Scientist: The target is a nuclear transport factor 2 family protein from Chromatiales: MADLEGKIADFLHDRQELLQCAGGQGHWQADSMEFDILETGERTVIIVIRFIEVMMDPDGQVDRCARMRLELDEFGEIVAARVC

The starting nanobody, numbered sequentially along its chain, is: QVQLQESGGGLVQPGSSLRLSCAASGFTFDRYFMHWVRQAPGKGPEWVSIITSRGRVKNYATSVKGRFSISRDNPSKTLYLQMNSLRPEDSAVYYCARGKIDPDSSINSVSTEYYRGQGTQVTVSS

Predicted complex (target, then binder):
């Protein structure tokens, strides 16, 4: 679990464009991102992500969340991510 | 049932400090980002500050940055706002707020509606 959490964190850090798939039209604050593992299967992991979205007006900030399905290969590497 | 209860407001002179508290119950507090918002008479709500679930990231409205500090104590389910160098324009009812979207069950959501408490009045005047 701790190794899996580290792999997920690294994956999300390297794929910050996935926050756009999970969020709206605003500017995402990537360093605010948190996730929790909801479910683990043999080759799938369901997570929830949360982050701050900064809206165009200077004082408009909201929190967003989304569920993602991560798929693993036989070596435990994340090979696909889908917002579900 | 989600409940939020603000306290710590009062009547103070310019330059004073106040610390607001928000007691939370009815939800898993450490899984939610929390906000402070304020509303002066005859004006719309104004966002003040946000803090992430674990308290690692904190953002502030430009009007209060450098003077206000948000914090949380997850074991006691309490949110705080330390307000220093208070000005008359800070006078408002202050609310703590939580988004209504449950992050564990939602898909592609933004918090368009918020739970908030009854508010606590802060009045800054000479």
């Amino acid at each position: 679990m701790a190794d899996l959490e580290g792999k997920i964190a690294d994956f999300l850090h390297d794929r910050q464009e996935l926050l756009q798939c999970a969020g709206g039209q605003g500017h995402w604050q990537a360093d605010s991102m948190e996730f929790d593992i909801l479910e683990t299967g043999e080759r799938t992991v369901i997570i929830v992500i949360r982050f701050i979205e900064v809206m165009m007006d200077p004082d408009g900030q909201v929190d967003r969340c989304a569920r993602m399905r991560l798929e693993l290969d036989e070596f435990g590497e994340i090979v696909a991510a889908r917002v579900c | 049932q989600v409940q939020l209860q603000e306290s710590g407001g009062g009547l103070v002179q310019p330059g004073s400090s106040l610390r607001l508290s928000c007691a939370a119950s009815g939800f898993t507090f450490d899984r939610y980002f929390m906000h402070w918002v304020r509303q002066a008479p005859g004006k719309g709500p104004e966002w003040v500050s946000i803090i992430t679930s674990r308290g690692r990231v904190k953002n502030y409205a430009t009007s209060v940055k450098g003077r206000f500090s948000i914090s949380r104590d997850n074991p006691s389910k309490t949110l705080y706002l330390q307000m220093n160098s208070l000005r008359p324009e800070d006078s408002a009812v202050y609310y703590c707020a939580r988004g209504k979207i449950d992050p564990d069950s939602s898909i592609n959501s933004v918090s368009t509606e918020y739970y908030r408490g009854q508010g606590t009045q802060v009045t800054v005047s000479s």

Colleague: All structures and binding outcomes here are computed predictions, not measurements.

Scientist: Is binding to the target diminished in the nanobody's F33V variant?

Colleague: Yes, predicted binding is greatly diminished. F33, in CDR1, lies against target R50, F51, I52 and D63. Valine probably cannot span that patch as the aromatic ring does, though this candidate has no reliable pose to inspect.

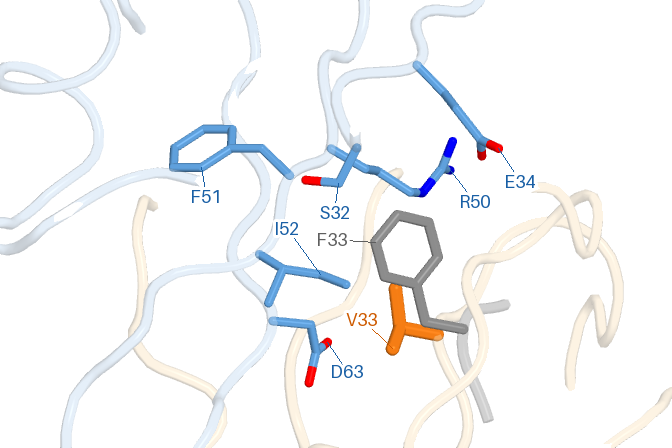
F33V near target R50, F51, I52 and D63, with the old side chain gray, the new one orange and target residues blue. Only one of the repeated predictions is pictured each time, with dashes for its possible hydrogen bonds; some don't hold up in repeat predictions, and the text doesn't count them.

Scientist: Would N59D be a gain or a loss for binding?

Colleague: A predicted loss. N59, in CDR2, hydrogen-bonds to target Q29 and Q61. The new contacts are uncertain, but aspartate adds a charge and cannot donate hydrogen bonds as the amide can, which may suit those glutamines less well.

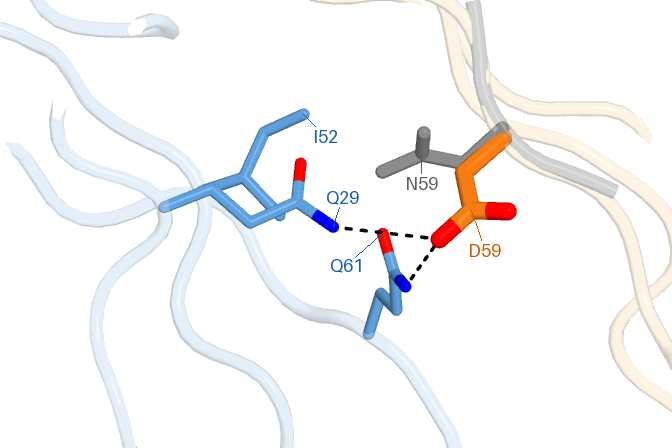
N59D with target Q29, I52 and Q61.

Scientist: Can you tell me whether I50P/R56L damages the interface?

Colleague: Yes, binding likely suffers badly. In CDR2, I50 touches target I52, while R56 hydrogen-bonds to the backbone of target D31 and M33. No dependable pose emerges. Proline could distort the strand and leucine's side chain cannot make those bonds, so either change may be responsible.

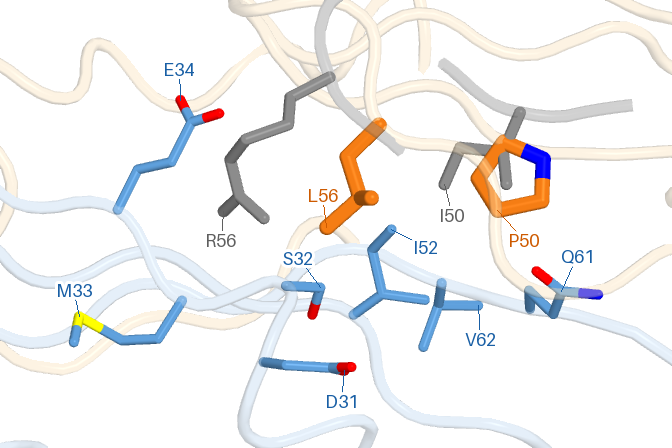
I50P/R56L with target D31, M33 and I52.

Scientist: Does S111D diminish binding?

Colleague: No, predicted binding is about the same. S111, in CDR3, hydrogen-bonds to target D63 through both backbone and side chain, whereas the aspartate keeps no consistent contact. Those bonds seem dispensable, but without a gain, the start remains the working design.

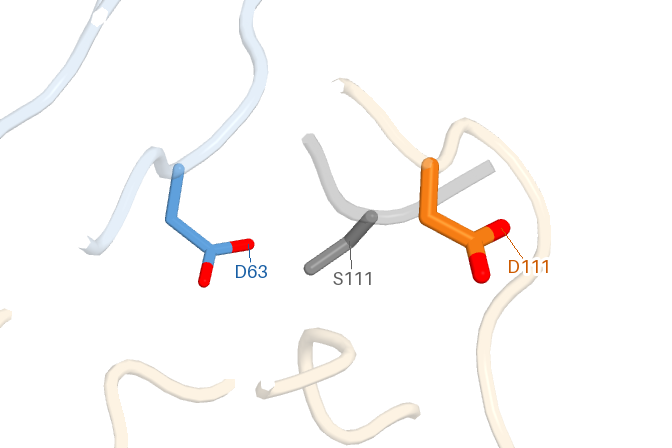
S111D with target D63.

Scientist: Would S53A be a gain or a loss?

Colleague: A predicted gain, and it enters the working design. This CDR2 serine hydrogen-bonds to target E34, and alanine does so through its backbone. Binder R54 also gains a hydrogen bond to the target's F35 backbone, and binder R56 a salt bridge to E34. Removing the hydroxyl may let the loop settle better against this acidic strand.

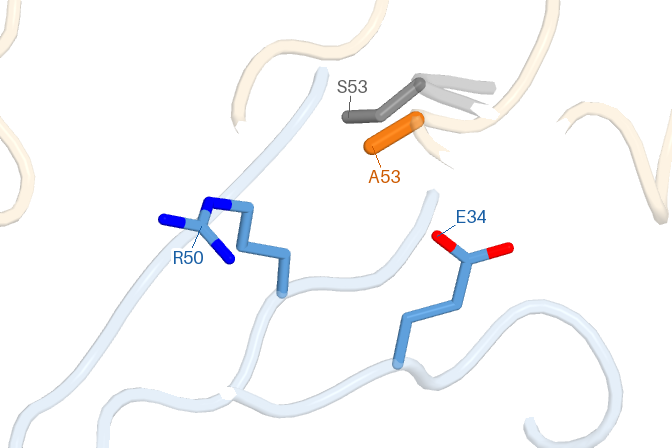
S53A with target E34 and R50.

Scientist: Does F33R damage the interface?

Colleague: Yes, binding likely suffers severely, and the candidate cannot be placed with confidence. A flexible, positive side chain replaces the ring beside target I52 and R50, plausibly sacrificing nonpolar packing and adding repulsion.

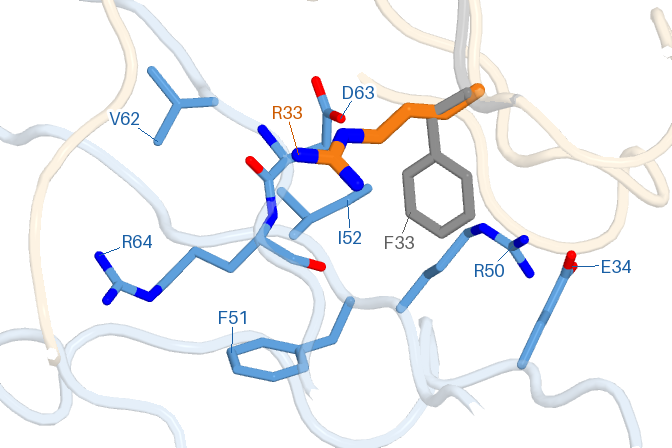
F33R laid onto the earlier design's pose, with target E34, R50, F51, I52 and D63.

Scientist: Is binding diminished with N108D/V110A?

Colleague: No, it is predicted to be enhanced, and both CDR3 changes are kept. Beforehand, N108 touches target A66 and bonds to the R67 backbone, while V110 rests on target V62 and R64. Both replacements only graze the target, and binder D104, S109 and S111 lose backbone hydrogen bonds. Binder F33 adds contact with target E34, but the contacts do not readily explain the gain.

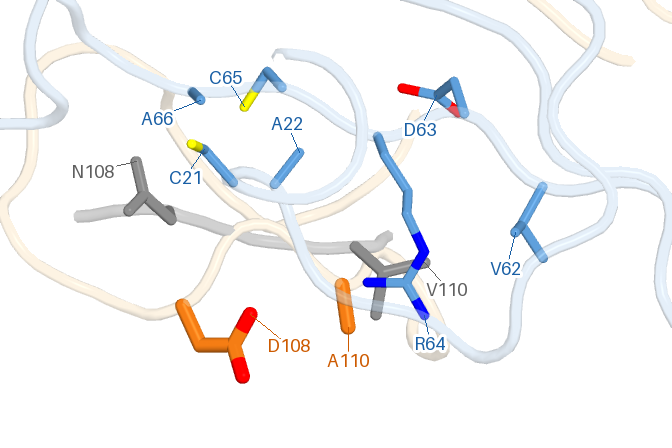
N108D/V110A with target A22, V62, R64 and A66.

Scientist: Is F33N a gain or a loss?

Colleague: A large predicted loss. The ring now touches target E34 as well as R50, F51, I52 and D63. Asparagine yields no trustworthy pose, and is probably too small and polar to cover that surface.

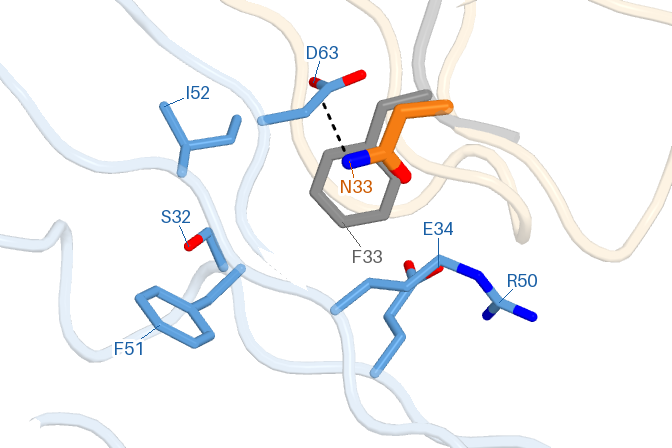
F33N with target E34, R50, F51, I52 and D63.

Scientist: Could you tell me whether I50E/Y114W harms the interface?

Colleague: Yes, binding likely suffers greatly. Binder I50 sits against target I52, and Y114, in CDR3, just brushes target Q61, V62 and D63. Burying glutamate's charge could be costly, as could fitting a larger ring, but the pose is uncertain and the two effects cannot be separated.

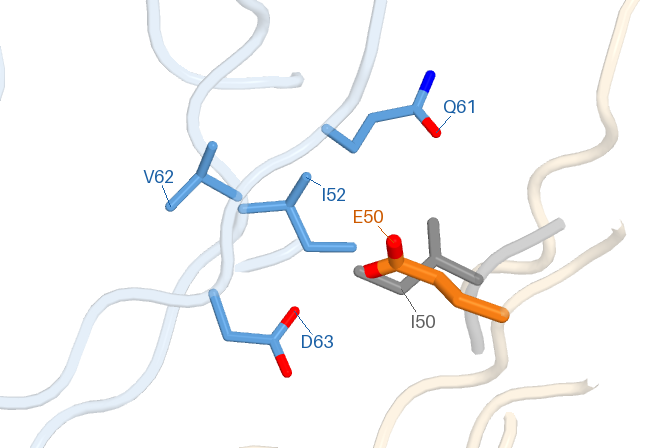
I50E with target I52, Q61, V62 and D63.

Scientist: Is binding diminished in the A53F variant?

Colleague: Yes, sharply, in the prediction. Phenylalanine keeps the backbone bond to target E34 and adds packing against E34, F35 and R50. However, binder R54 loses its salt bridges to target E34 and D36, although binder R31 gains one to D36. The bulk seems to disrupt charge pairing worth more than the added contact.

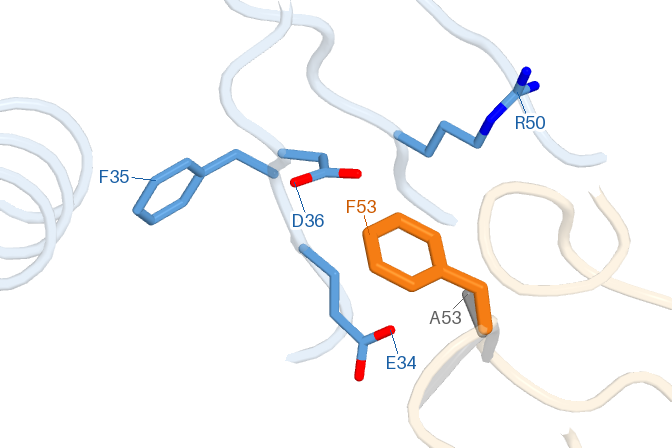
A53F with target E34, F35, D36 and R50.

Scientist: Would R31D be a gain or a loss?

Colleague: A loss, as modelled. R31, in CDR1, lies against target D36, and its backbone bonds to target R50. Aspartate preserves that bond but puts a negative charge near D36, so repulsion is a likely cause.

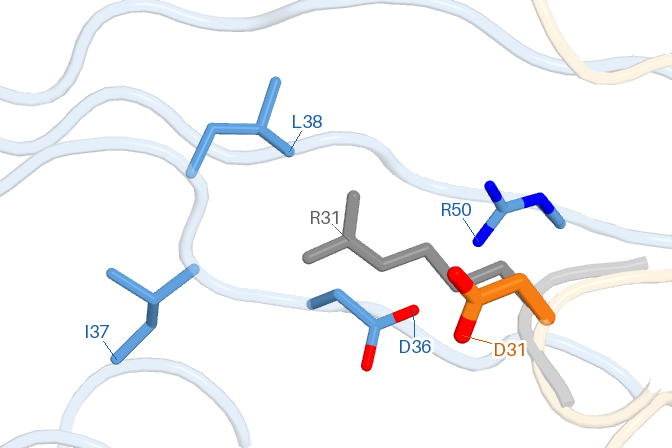
R31D with target D36, I37, L38 and R50.

Scientist: Does T52K damage the interface?

Colleague: Yes, binding is expected to suffer heavily. In the working design, this CDR2 threonine touches target S32 and hydrogen-bonds to E34. Lysine might seem a good partner for that glutamate, but it gives no convincing pose, perhaps because it is too long for the space.

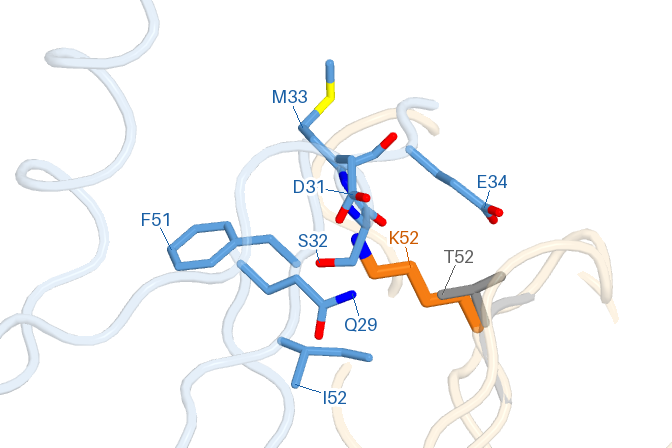
T52K laid onto the earlier design's pose, with target S32, E34 and I52.

Scientist: Does F33L diminish binding?

Colleague: Yes, predicted binding falls steeply. Leucine still reaches target R50, I52 and D63, but not E34 or F51. Binder A61 and T62 also lose contact with target D59, and new contacts from binder I107 apparently do not compensate. Together with the valine, arginine and asparagine results, this suggests that the ring's shape matters beyond its hydrophobicity.

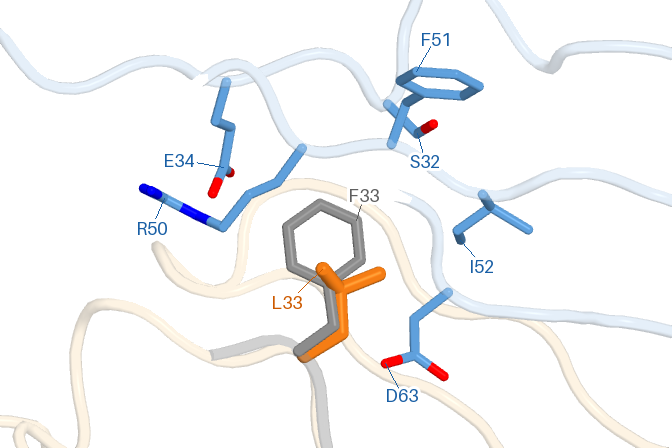
F33L with target E34, R50, F51, I52 and D63.

Scientist: Would S109R be a gain or a loss?

Colleague: Neither one, by prediction, so the working design keeps serine. Both residues at this CDR3 position merely skim target R64, probably too lightly for the added charge to matter.

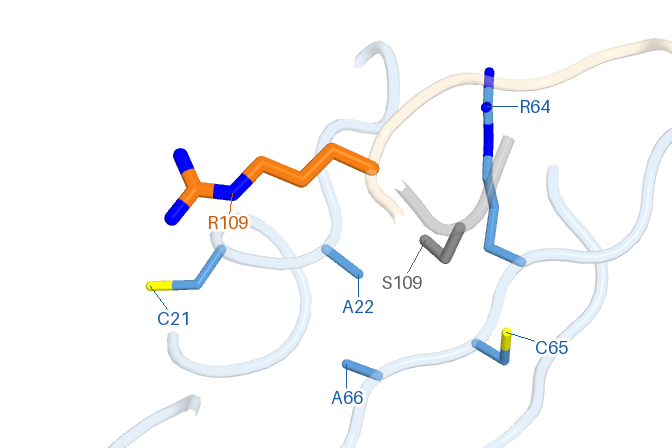
S109R with target A22, R64 and C65.

Scientist: Can you tell me whether G99N damages the interface?

Colleague: No, it likely benefits binding, and it is carried forward. The CDR3 glycine has no lasting contact with the target. Asparagine rests against target D63 and hydrogen-bonds to its backbone, while binder Y114 gains a bond to D63 too. The amide appears to fill unused space beside a polar partner.

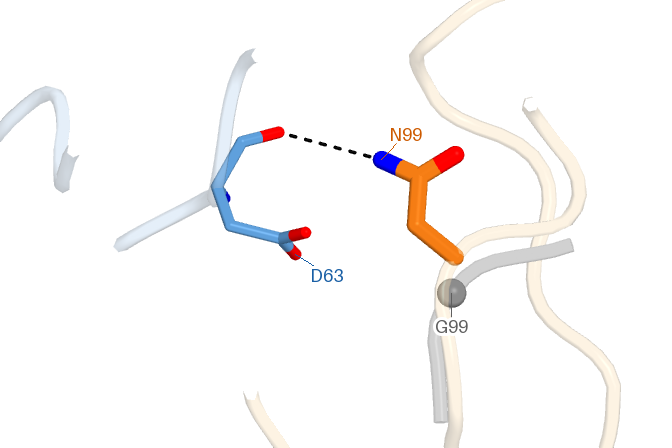
G99N with target D63.

Scientist: Is binding diminished with A53S/P103M?

Colleague: Yes, predicted binding is diminished, so neither change stays. Serine hydrogen-bonds to target E34 and R50, but binder R56 loses its E34 salt bridge, and binder R54 sits near the like-charged R50. In CDR3, proline's packing against target V48 and C65 gives way to methionine's glancing contact with L38 and R50. The earlier S53A result suggests serine contributes, though methionine may too.

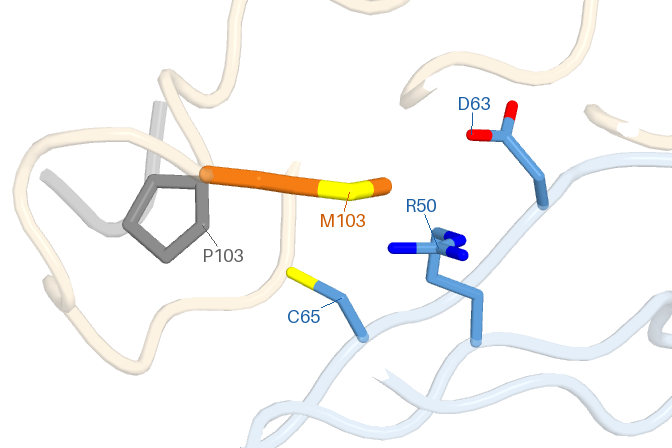
P103M, with the old binder laid onto the new pose, beside target R50, D63 and C65.

Scientist: Which candidate is best overall?

Colleague: The one carrying S53A/G99N/N108D/V110A. It is predicted to bind far better than the start, with moderate confidence in its interface: QVQLQESGGGLVQPGSSLRLSCAASGFTFDRYFMHWVRQAPGKGPEWVSIITARGRVKNYATSVKGRFSISRDNPSKTLYLQMNSLRPEDSAVYYCARNKIDPDSSIDSASTEYYRGQGTQVTVSS

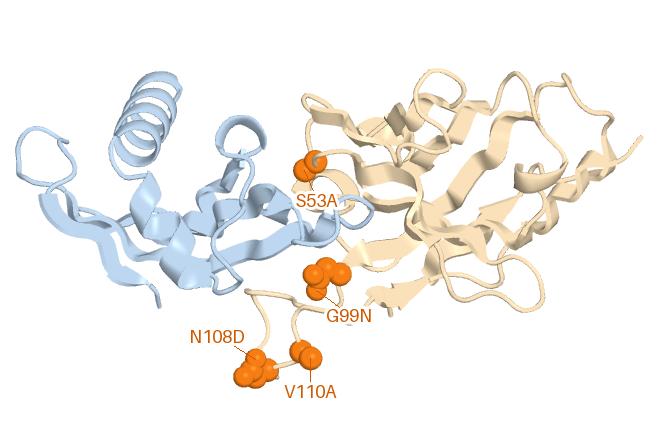
The final complex, with the target pale blue, the binder pale orange and side chains that differ from the start as orange spheres.

Scientist: What does this target want from a binder?

Colleague: The predictions favor phenylalanine at binder position 33, covering the patch around target R50, F51 and I52, probably helped by a nonpolar residue at binder position 50. The target's acidic E34 and D36 suit arginines at binder positions 31, 54 and 56, with compact residues between them: threonine at 52 and alanine at 53. Neutral amides are favored at binder 59, facing target Q29 and Q61, and at binder 99, facing target D63. Binder P103 may add useful packing, while CDR3 positions 108 to 111 look tolerant.

The predictions argue against replacing the F33 ring, crowding binder positions 52 and 53, or putting acids at binder 31 or 59. Added contact seems to help most when it leaves the CDR2 salt bridges intact.